# A minibinder against a Rhizobium LysR regulator

The surface this binder covers runs along an exposed strand and across the neighbouring helices, mixing aromatic side chains with polar and charged ones. It belongs to a LysR family DNA-binding transcriptional regulator from Rhizobium, and the binder is a 90-residue miniprotein. Every structure here is computed, and every gain or loss is a computational estimate rather than a measurement.

Target sequence: MADSSLKARRLGDLRAVVFGSPAYFATYGRPEHPDDLIRHQCVLRHAEGSGETWTFRIGGRRKAVRVHGRFGSDSAAATHAAVASGLGIGLTPLWQIRSLVDEGTVEVVLEDFEDSKIPIYAVWPSGKIPLAKTRLFVNELAARLKRERL

Starting binder: MSALEKGERYVRELRELAEEYGLTEIDGIPLENPRTGNPFYSPGFFRRGDKYIFILVSEDIVMVLIYDPDSKSIRLLKIDSVDELLEALE

Predicted starting complex, target first:
């Protein structure tokens, strides 16, 4: 929601997805429930420590699952490369890895247990009328991004 | 170099190449994620022919969104250089 000096157009919702490589899943199996993640190597989004907490929606309730792994990084790109190389299962915003999913380099799992949708906005100053082309672009981008289920 | 600095550098490079490659920078609407925890930023918005090109920085990743309004298609790709973007527009 924009404040009084800014206008906003909601473009869609980001998904945080659990993903892994086909080779990892062929070797170690695919998790079918968030609780299965304790038996997997998980690629952590922190450089420190050997564990972190991932949150899921299970039966309408939010549940925190403690995951562990031997590799972690503060770099999203490094975690994506690690997952794609078969080091384990990761968690990331889907739009950051869309091309990897489309290419089959990684696969999304546990989709039915995703916890949150994070809104994305286009934002502009109040009292300005966007150019017609800009307004059309934003409206069409919003519709397309909604269909992508980011 | 941070992804924000990289994204801004790519926009500057695109400005220098704009006439050669038929790009027009557009005064656009910044895309924002107002929540904490996964912010993103758009340092540049361009048009080439009928396509709209949006440079995005999401965490430490520089991405490009290419929207073709005629086909209603979107491409999202990670780039590590301006050359990768220019190749994608071919």
């Amino acid at each position: 929601m924009a404040d009084s000096s800014l206008k906003a157009r909601r473009l869609g919702d980001l998904r945080a997805v659990v993903f892994g490589s086909p080779a990892y899943f062929a070797t170690y199996g695919r998790p079918e429930h968030p609780d299965d993640l304790i038996r997997h190597q998980c690629v952590l989004r922190h450089a420190e420590g050997s564990g972190e907490t991932w949150t899921f929606r299970i039966g309408g309730r939010r549940k925190a699952v403690r995951v562990h792994g031997r590799f972690g990084s503060d770099s999203a790109a490094a975690t994506h490369a690690a997952v794609a190389s078969g080091l384990g299962i990761g968690l990331t915003p889907l739009w950051q890895i869309r091309s990897l999913v489309d290419e089959g380099t990684v696969e999304v799992v546990l989709e039915d247990f995703e916890d949150s949708k994070i809104p994305i906005y286009a934002v502009w100053p109040s009292g300005k009328i966007p150019l017609a082309k800009t307004r059309l672009f934003v409206n069409e981008l919003a519709a397309r991004l909604k269909r992508e289920r980011l | 170099m941070s992804a924000l600095e990289k994204g801004e550098r790519y926009v500057r490079e695109l400005r220098e190449l704009a006439e050669e490659y038929g790009l027009t920078e557009i005064d656009g609407i910044p895309l924002e994620n107002p929540r904490t925890g996964n912010p993103f930023y758009s340092p540049g918005f361009f048009r080439r022919g009928d396509k709209y090109i949006f440079i995005l920085v999401s965490e430490d990743i520089v991405m490009v969104l290419i929207y073709d309004p005629d086909s209603k298609s979107i491409r999202l790709l990670k780039i590590d250089s301006v050359d990768e973007l220019l190749e994608a527009l071919e």

Each variant is compared with the parent, the best design up to that point. Replacements always refer to the binder.

## The strand edge and the flanking helices

Does I29V/E59L/I74M retain, exceed or fall short of the parent's binding? It is predicted to fall far short. In the parent, I29 rests against target A122, T134 and V138, while I74 lies against target R144 and L145. E59 forms a salt bridge with target R45 and a hydrogen bond with target Q96, neither of which a leucine side chain can make. That may matter, but the variant has no reliable pose to check.

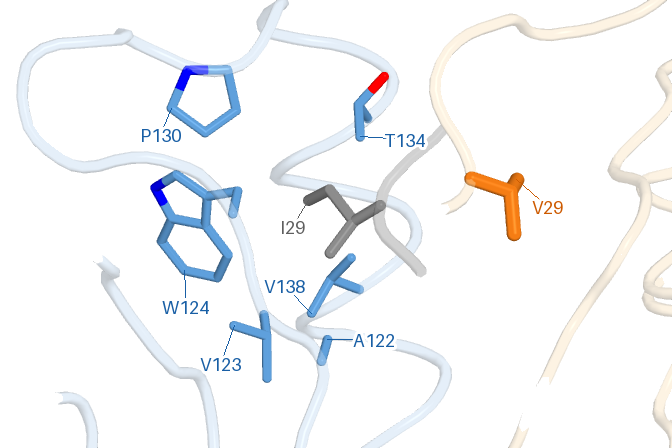
I29V near target A122, T134 and V138, with the variant laid onto the parent's pose; the old side chain is gray, the new one orange and the target blue. Only one of the repeated predictions is pictured each time, with dashes for its possible hydrogen bonds; the text goes by what most predictions agree on, which may be fewer bonds.

How does P30K/L76V affect the binder? It probably outperforms the parent by a wide margin, and becomes the new parent. K30 keeps the backbone hydrogen bond to target V123, though it loses proline's packing there. Lysine may suit a strand better than proline's constrained ring does. Position 76 trades contact with target R98 for L150, a natural hydrophobic partner for valine. Either replacement could be responsible.

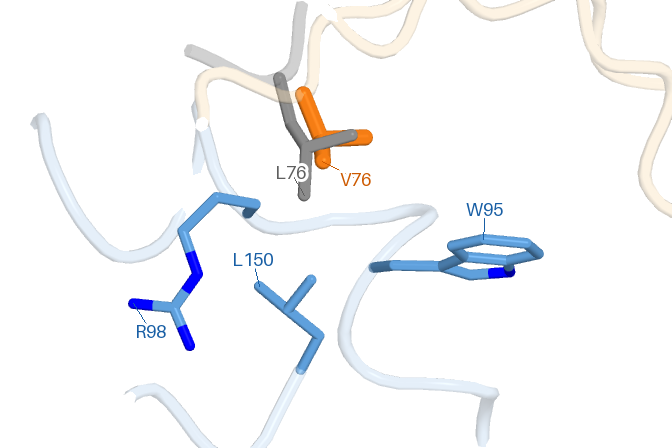
L76V beside target W95, R98 and L150.

Could L23I/I29V/F45L weaken the interaction? Yes, it likely weakens it greatly, so the parent stays. Position 23 has no lasting target contact with either side chain. V29 keeps target T134 and adds P130, while L45 only grazes target F137, which the phenylalanine packed against. Binder K72 and I74 also lose contacts with target R144 and E148, respectively. These shifts don't single out a cause.

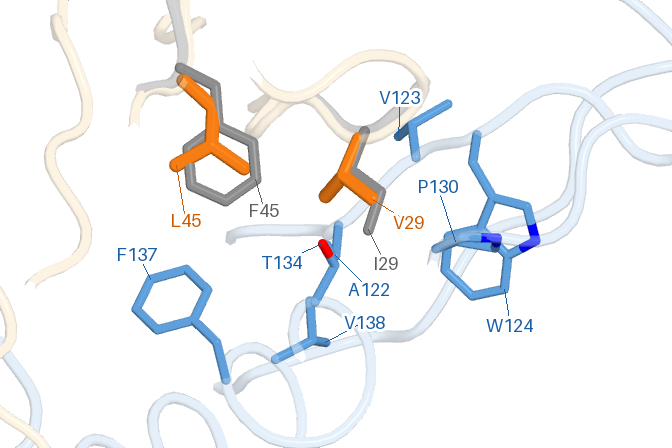
I29V and F45L near target P130, T134 and F137.

Does D27Y/R35A/L65F improve recognition of the target? No, predicted recognition is far worse, and no convincing pose emerges. Tyrosine cannot reproduce D27's salt bridge to target K128, and alanine lacks the reach that lets R35 touch target P119. L65 has no regular target contact, so a larger ring there might disturb the binder's own packing.

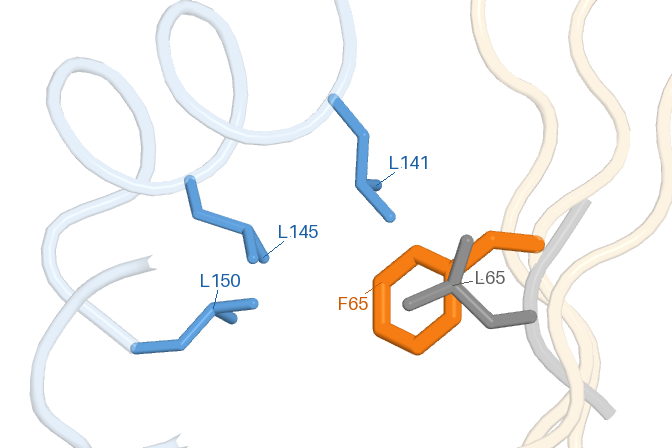
L65F with target L141, L145 and L150.

## Around target W95 and the adjoining loops

Does G28A/L56P/E59D compromise recognition? Yes, severely, according to the prediction. A28, like the glycine, only brushes the target. The shorter D59 keeps the hydrogen bond to target Q96 but loses the salt bridge to target R45. P56 still touches target W95, yet nearby binder S58 loses its hydrogen bond to that tryptophan. Proline lacks a backbone NH and may distort this strand.

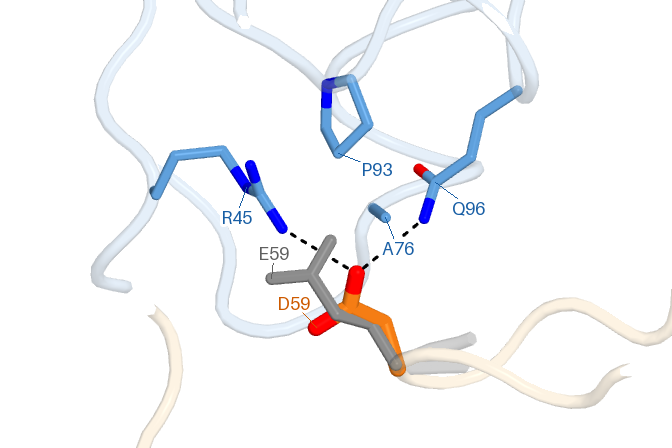
E59D among target R45, A76 and Q96.

True or false: D27N/G28I/L56T binds less tightly than the parent? True, it is predicted to bind far less tightly. N27 removes the charge that pairs with target K128, I28 puts a branched side chain in a loop that may need glycine's flexibility, and T56 offers target W95 less hydrophobic surface. Without a dependable pose, these remain possibilities.

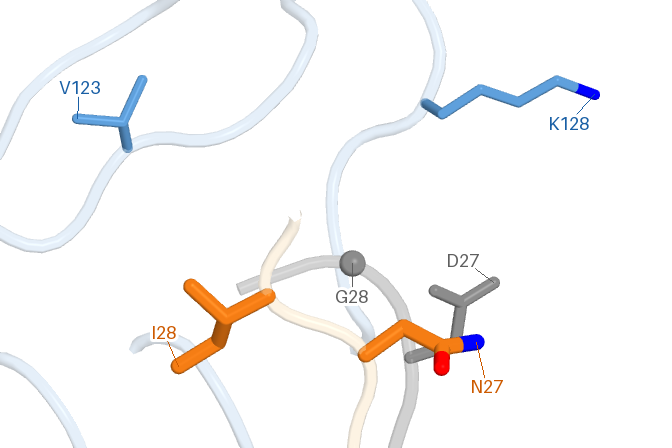
G28I and D27N beside target V123 and K128.

Where does I29L/D60L stand relative to the parent? Its expected binding is much weaker, and its placement is uncertain. L29 reshapes the side chain that touches target T134. D60 hydrogen-bonds to target S75 and to the backbone of target A76 and A77, at the start of a helix. Exposed backbone NH groups at such sites welcome a carboxylate, and leucine has nothing to offer them.

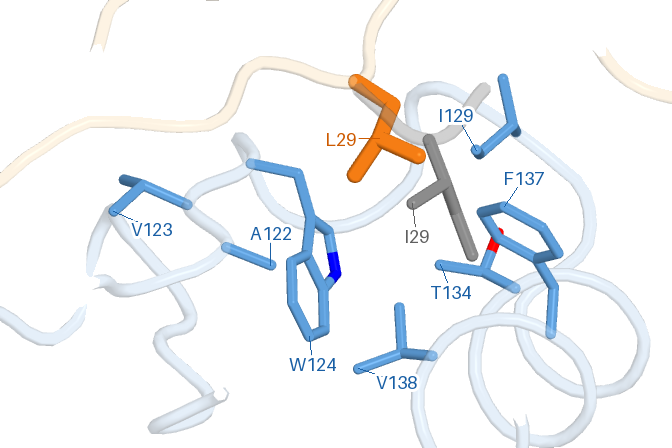
I29L near target A122, T134 and F137.

What does F45M/E59V/D60M do to binding? It probably underperforms the parent badly. M45 removes the ring that meets target F137, while V59 and M60 strip the acidic loop of the groups that bond to target R45, Q96 and S75. The variant cannot be placed reliably, but the result fits a need for polar partners at this patch.

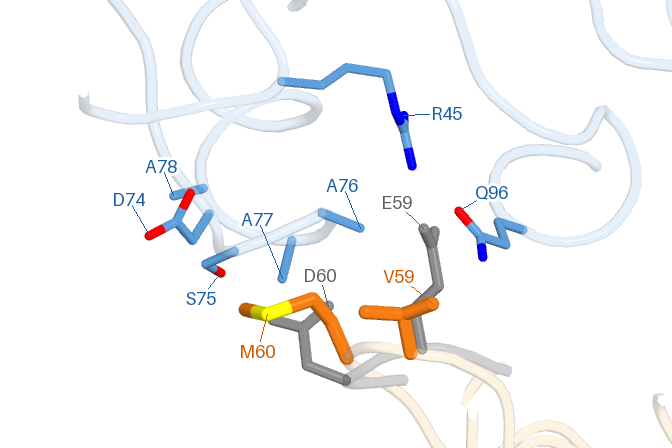
D60M and E59V near target R45, S75, A76 and Q96, with the variant laid onto the parent's pose.

Could E32M/S58Q/P69S loosen the binder's hold? Unlikely; it should strengthen it, and this variant takes over as parent. M32 preserves the backbone hydrogen bond to target Y121 and the packing on target V123. Q58 keeps serine's hydrogen bonds to target W95 and Q96, and its longer side chain reaches target P93. Position 69 stays off the interface. Elsewhere, binder I61 gains target H80, and K72 regains a salt bridge to target E140. Glutamine's reach is a plausible contributor, though it isn't tested alone.

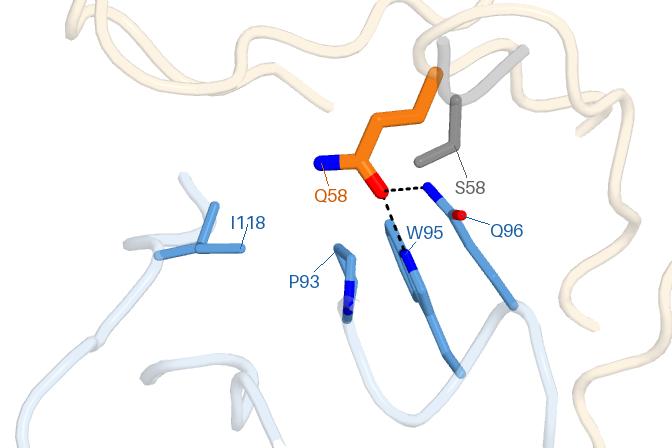
S58Q beside target P93, W95 and Q96.

Does Q58E/Y67Q give better recognition? No, modelled recognition drops sharply, leaving no trustworthy pose. Glutamate is close to glutamine in shape, but it brings a charge beside target W95 and Q96 and gives up a hydrogen-bond donor. Y67 lies against target F137, L141 and R144 and hydrogen-bonds to target E140, a combination glutamine would struggle to supply without a ring.

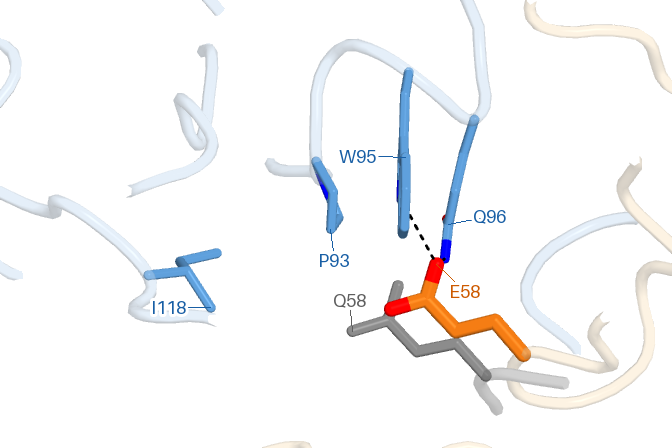
Q58E with target P93, W95 and Q96.

Does F40P/L56N impair recognition? Yes, the predicted loss is large. In the parent, F40 nestles among target L14, W95 and I120, and L56 also presses on target W95. Neither P40 nor N56 holds a lasting target contact. Binder I61 and M63 pick up target W95 and I120, respectively, but this apparently cannot make up for the lost hydrophobic cover.

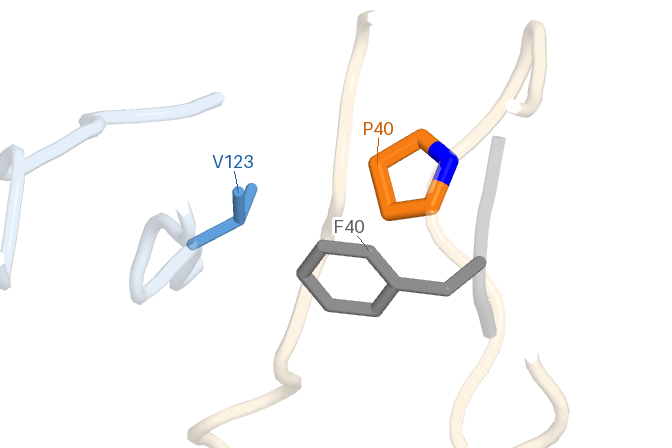
F40P with target V123, the parent laid onto the variant's pose.

## The rim of the interface

True or false: I29Q/K30E/I61V holds the target less tightly? True, computed binding is far weaker, with no credible pose. Q29 puts a polar group where isoleucine now touches target I129 and F137. E30 reverses a charge at a position that contacts target V123 through its backbone. V61 shortens a side chain fitted among target A76, A77, H80 and Q96. Any of these could contribute.

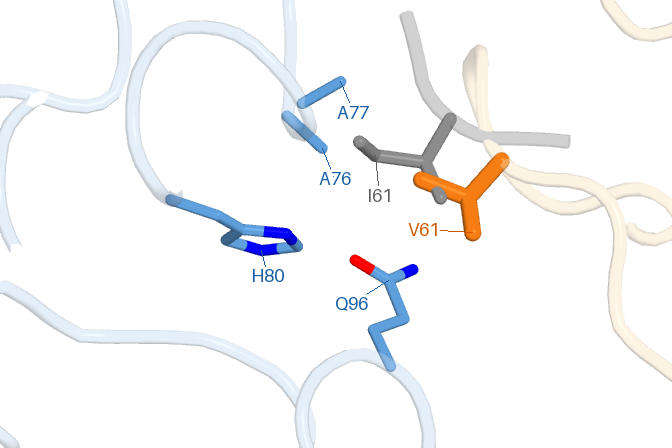
I61V among target A76, A77, H80 and Q96.

Does N38L/K72Q/V76W match, beat or trail the parent? It is expected to trail far behind. L38 loses asparagine's faint touch on target P93 and I118. Q72 exchanges the salt bridge to target E140 for a backbone hydrogen bond with target R144. W76 keeps target W95 and adds R98 and L150, but binder N33 and Q58 lose target I118 and P93. The bulky ring may shift the binder, or the missing charge may be the greater cost.

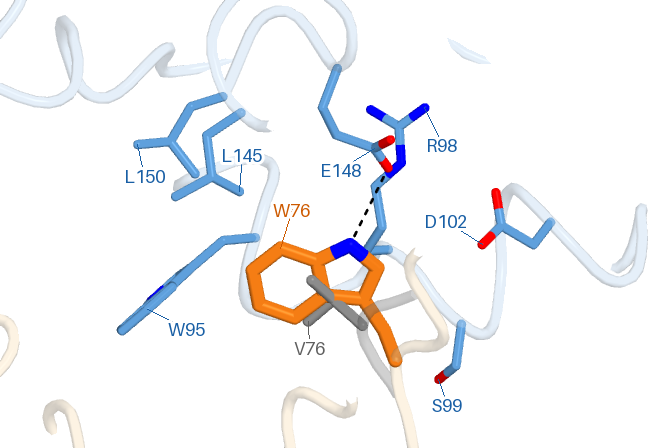
V76W beside target W95, R98 and L150.

How does Q58Y/I74L fare? It probably does much worse than the parent. Y58 reaches target L14 and keeps P93, but of glutamine's hydrogen bonding to target W95 and Q96, only a backbone bond to Q96 remains. Binder F40 meanwhile loses target L14, suggesting that the tyrosine crowds it. L74 holds target R144 but lets go of L145 and E148.

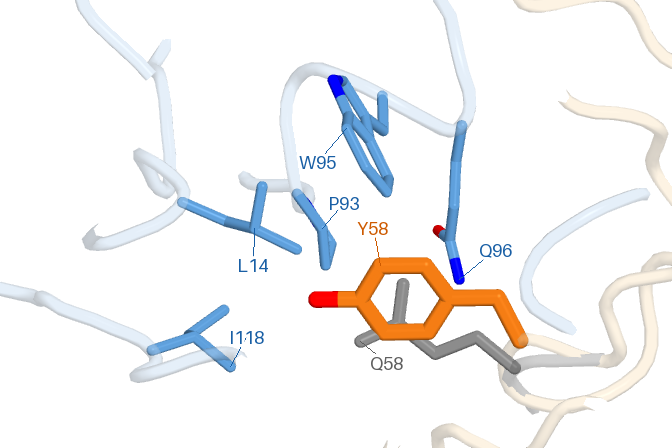
Q58Y near target L14, P93, W95 and Q96.

Could G28A/I29L/V76L weaken binding? Yes, it likely does, and the parent is kept. A28 now touches target K128. L29 leaves target I129 but keeps F137 and adds A122, W124 and V138, while L76 adds target L150 alongside W95. Binder N33 does lose target I118, but the contacts offer little explanation, and broader packing is evidently no guarantee.

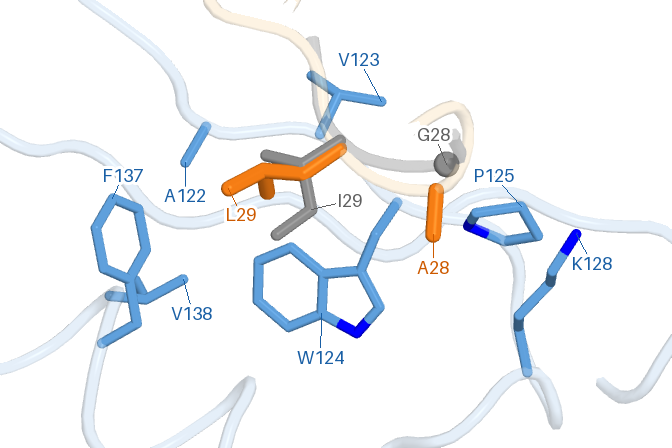
I29L and G28A near target A122, W124, K128 and F137.

Does F45L/I74L/L77R confer improved recognition? Yes, predicted recognition improves, and these replacements are kept. L74 trades target L145 and E148 for L141 and L150 while retaining R144, a more hydrophobic setting that should suit leucine. L45 comes away from target F137, and R77 only skims target S99, as leucine did. Binder R47 ends up near the similarly charged target K133. F45L and I74L each appeared in a much weaker variant, so their effects may depend on context, or their earlier companions may have caused those losses.

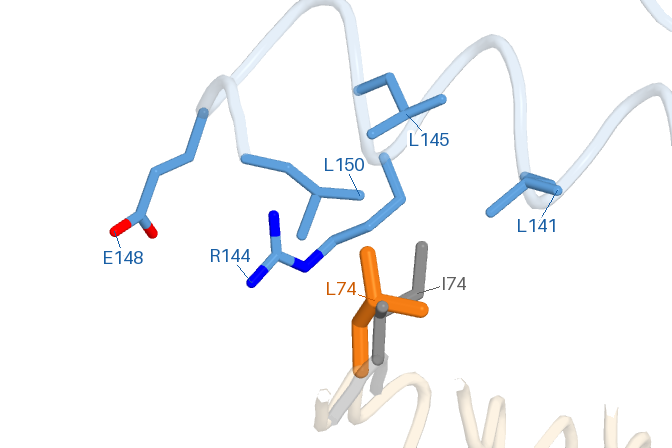
I74L among target L141, R144 and L150.

## What this surface asks of a binder

The best design carries P30K/E32M/F45L/S58Q/P69S/I74L/V76 in place of L76, together with L77R. It is predicted to bind far better than the start, with a confidently modelled interface.

Final binder: MSALEKGERYVRELRELAEEYGLTEIDGIKLMNPRTGNPFYSPGLFRRGDKYIFILVQEDIVMVLIYDSDSKSLRVRKIDSVDELLEALE

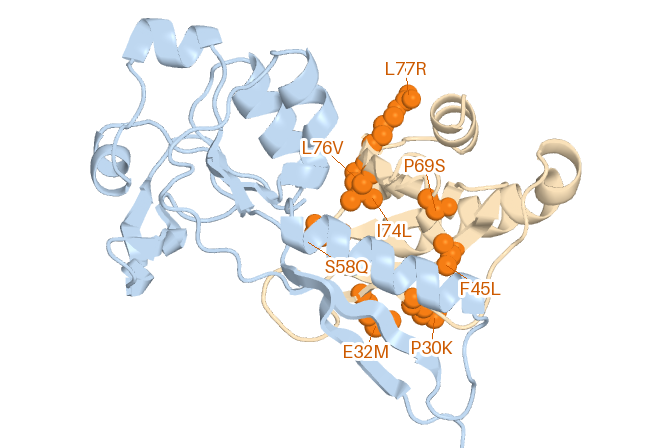
The final complex, with the target pale blue, the binder pale orange and side chains that differ from the start as orange spheres.

Since every variant changes several residues, these lessons are inferences. The predictions favor a binder strand whose backbone at positions 30 and 32 pairs with target V123 and Y121, with isoleucine at 29 in the loop leading into it. Around target W95 they favor hydrophobic cover from F40, L56, M63 and a compact V76, plus a neutral, hydrogen-bonding glutamine at 58.

At target S75, A76, A77 and Q96, they favor the acidic E59 and D60, backed by I61. Along the helix bearing target F137, they favor aromatic Y52, F54 and Y67, a positive K72 opposite target E140, and an aliphatic side chain at 74. Position 45 need not be aromatic.

They disfavor hydrophobic replacements at 59 and 60, proline or small polar residues at 56, proline at 40, and a negative charge or large ring at 58. Every variant that alters D27, G28 or I29 also scores below its parent in predicted binding, so that loop is best left intact.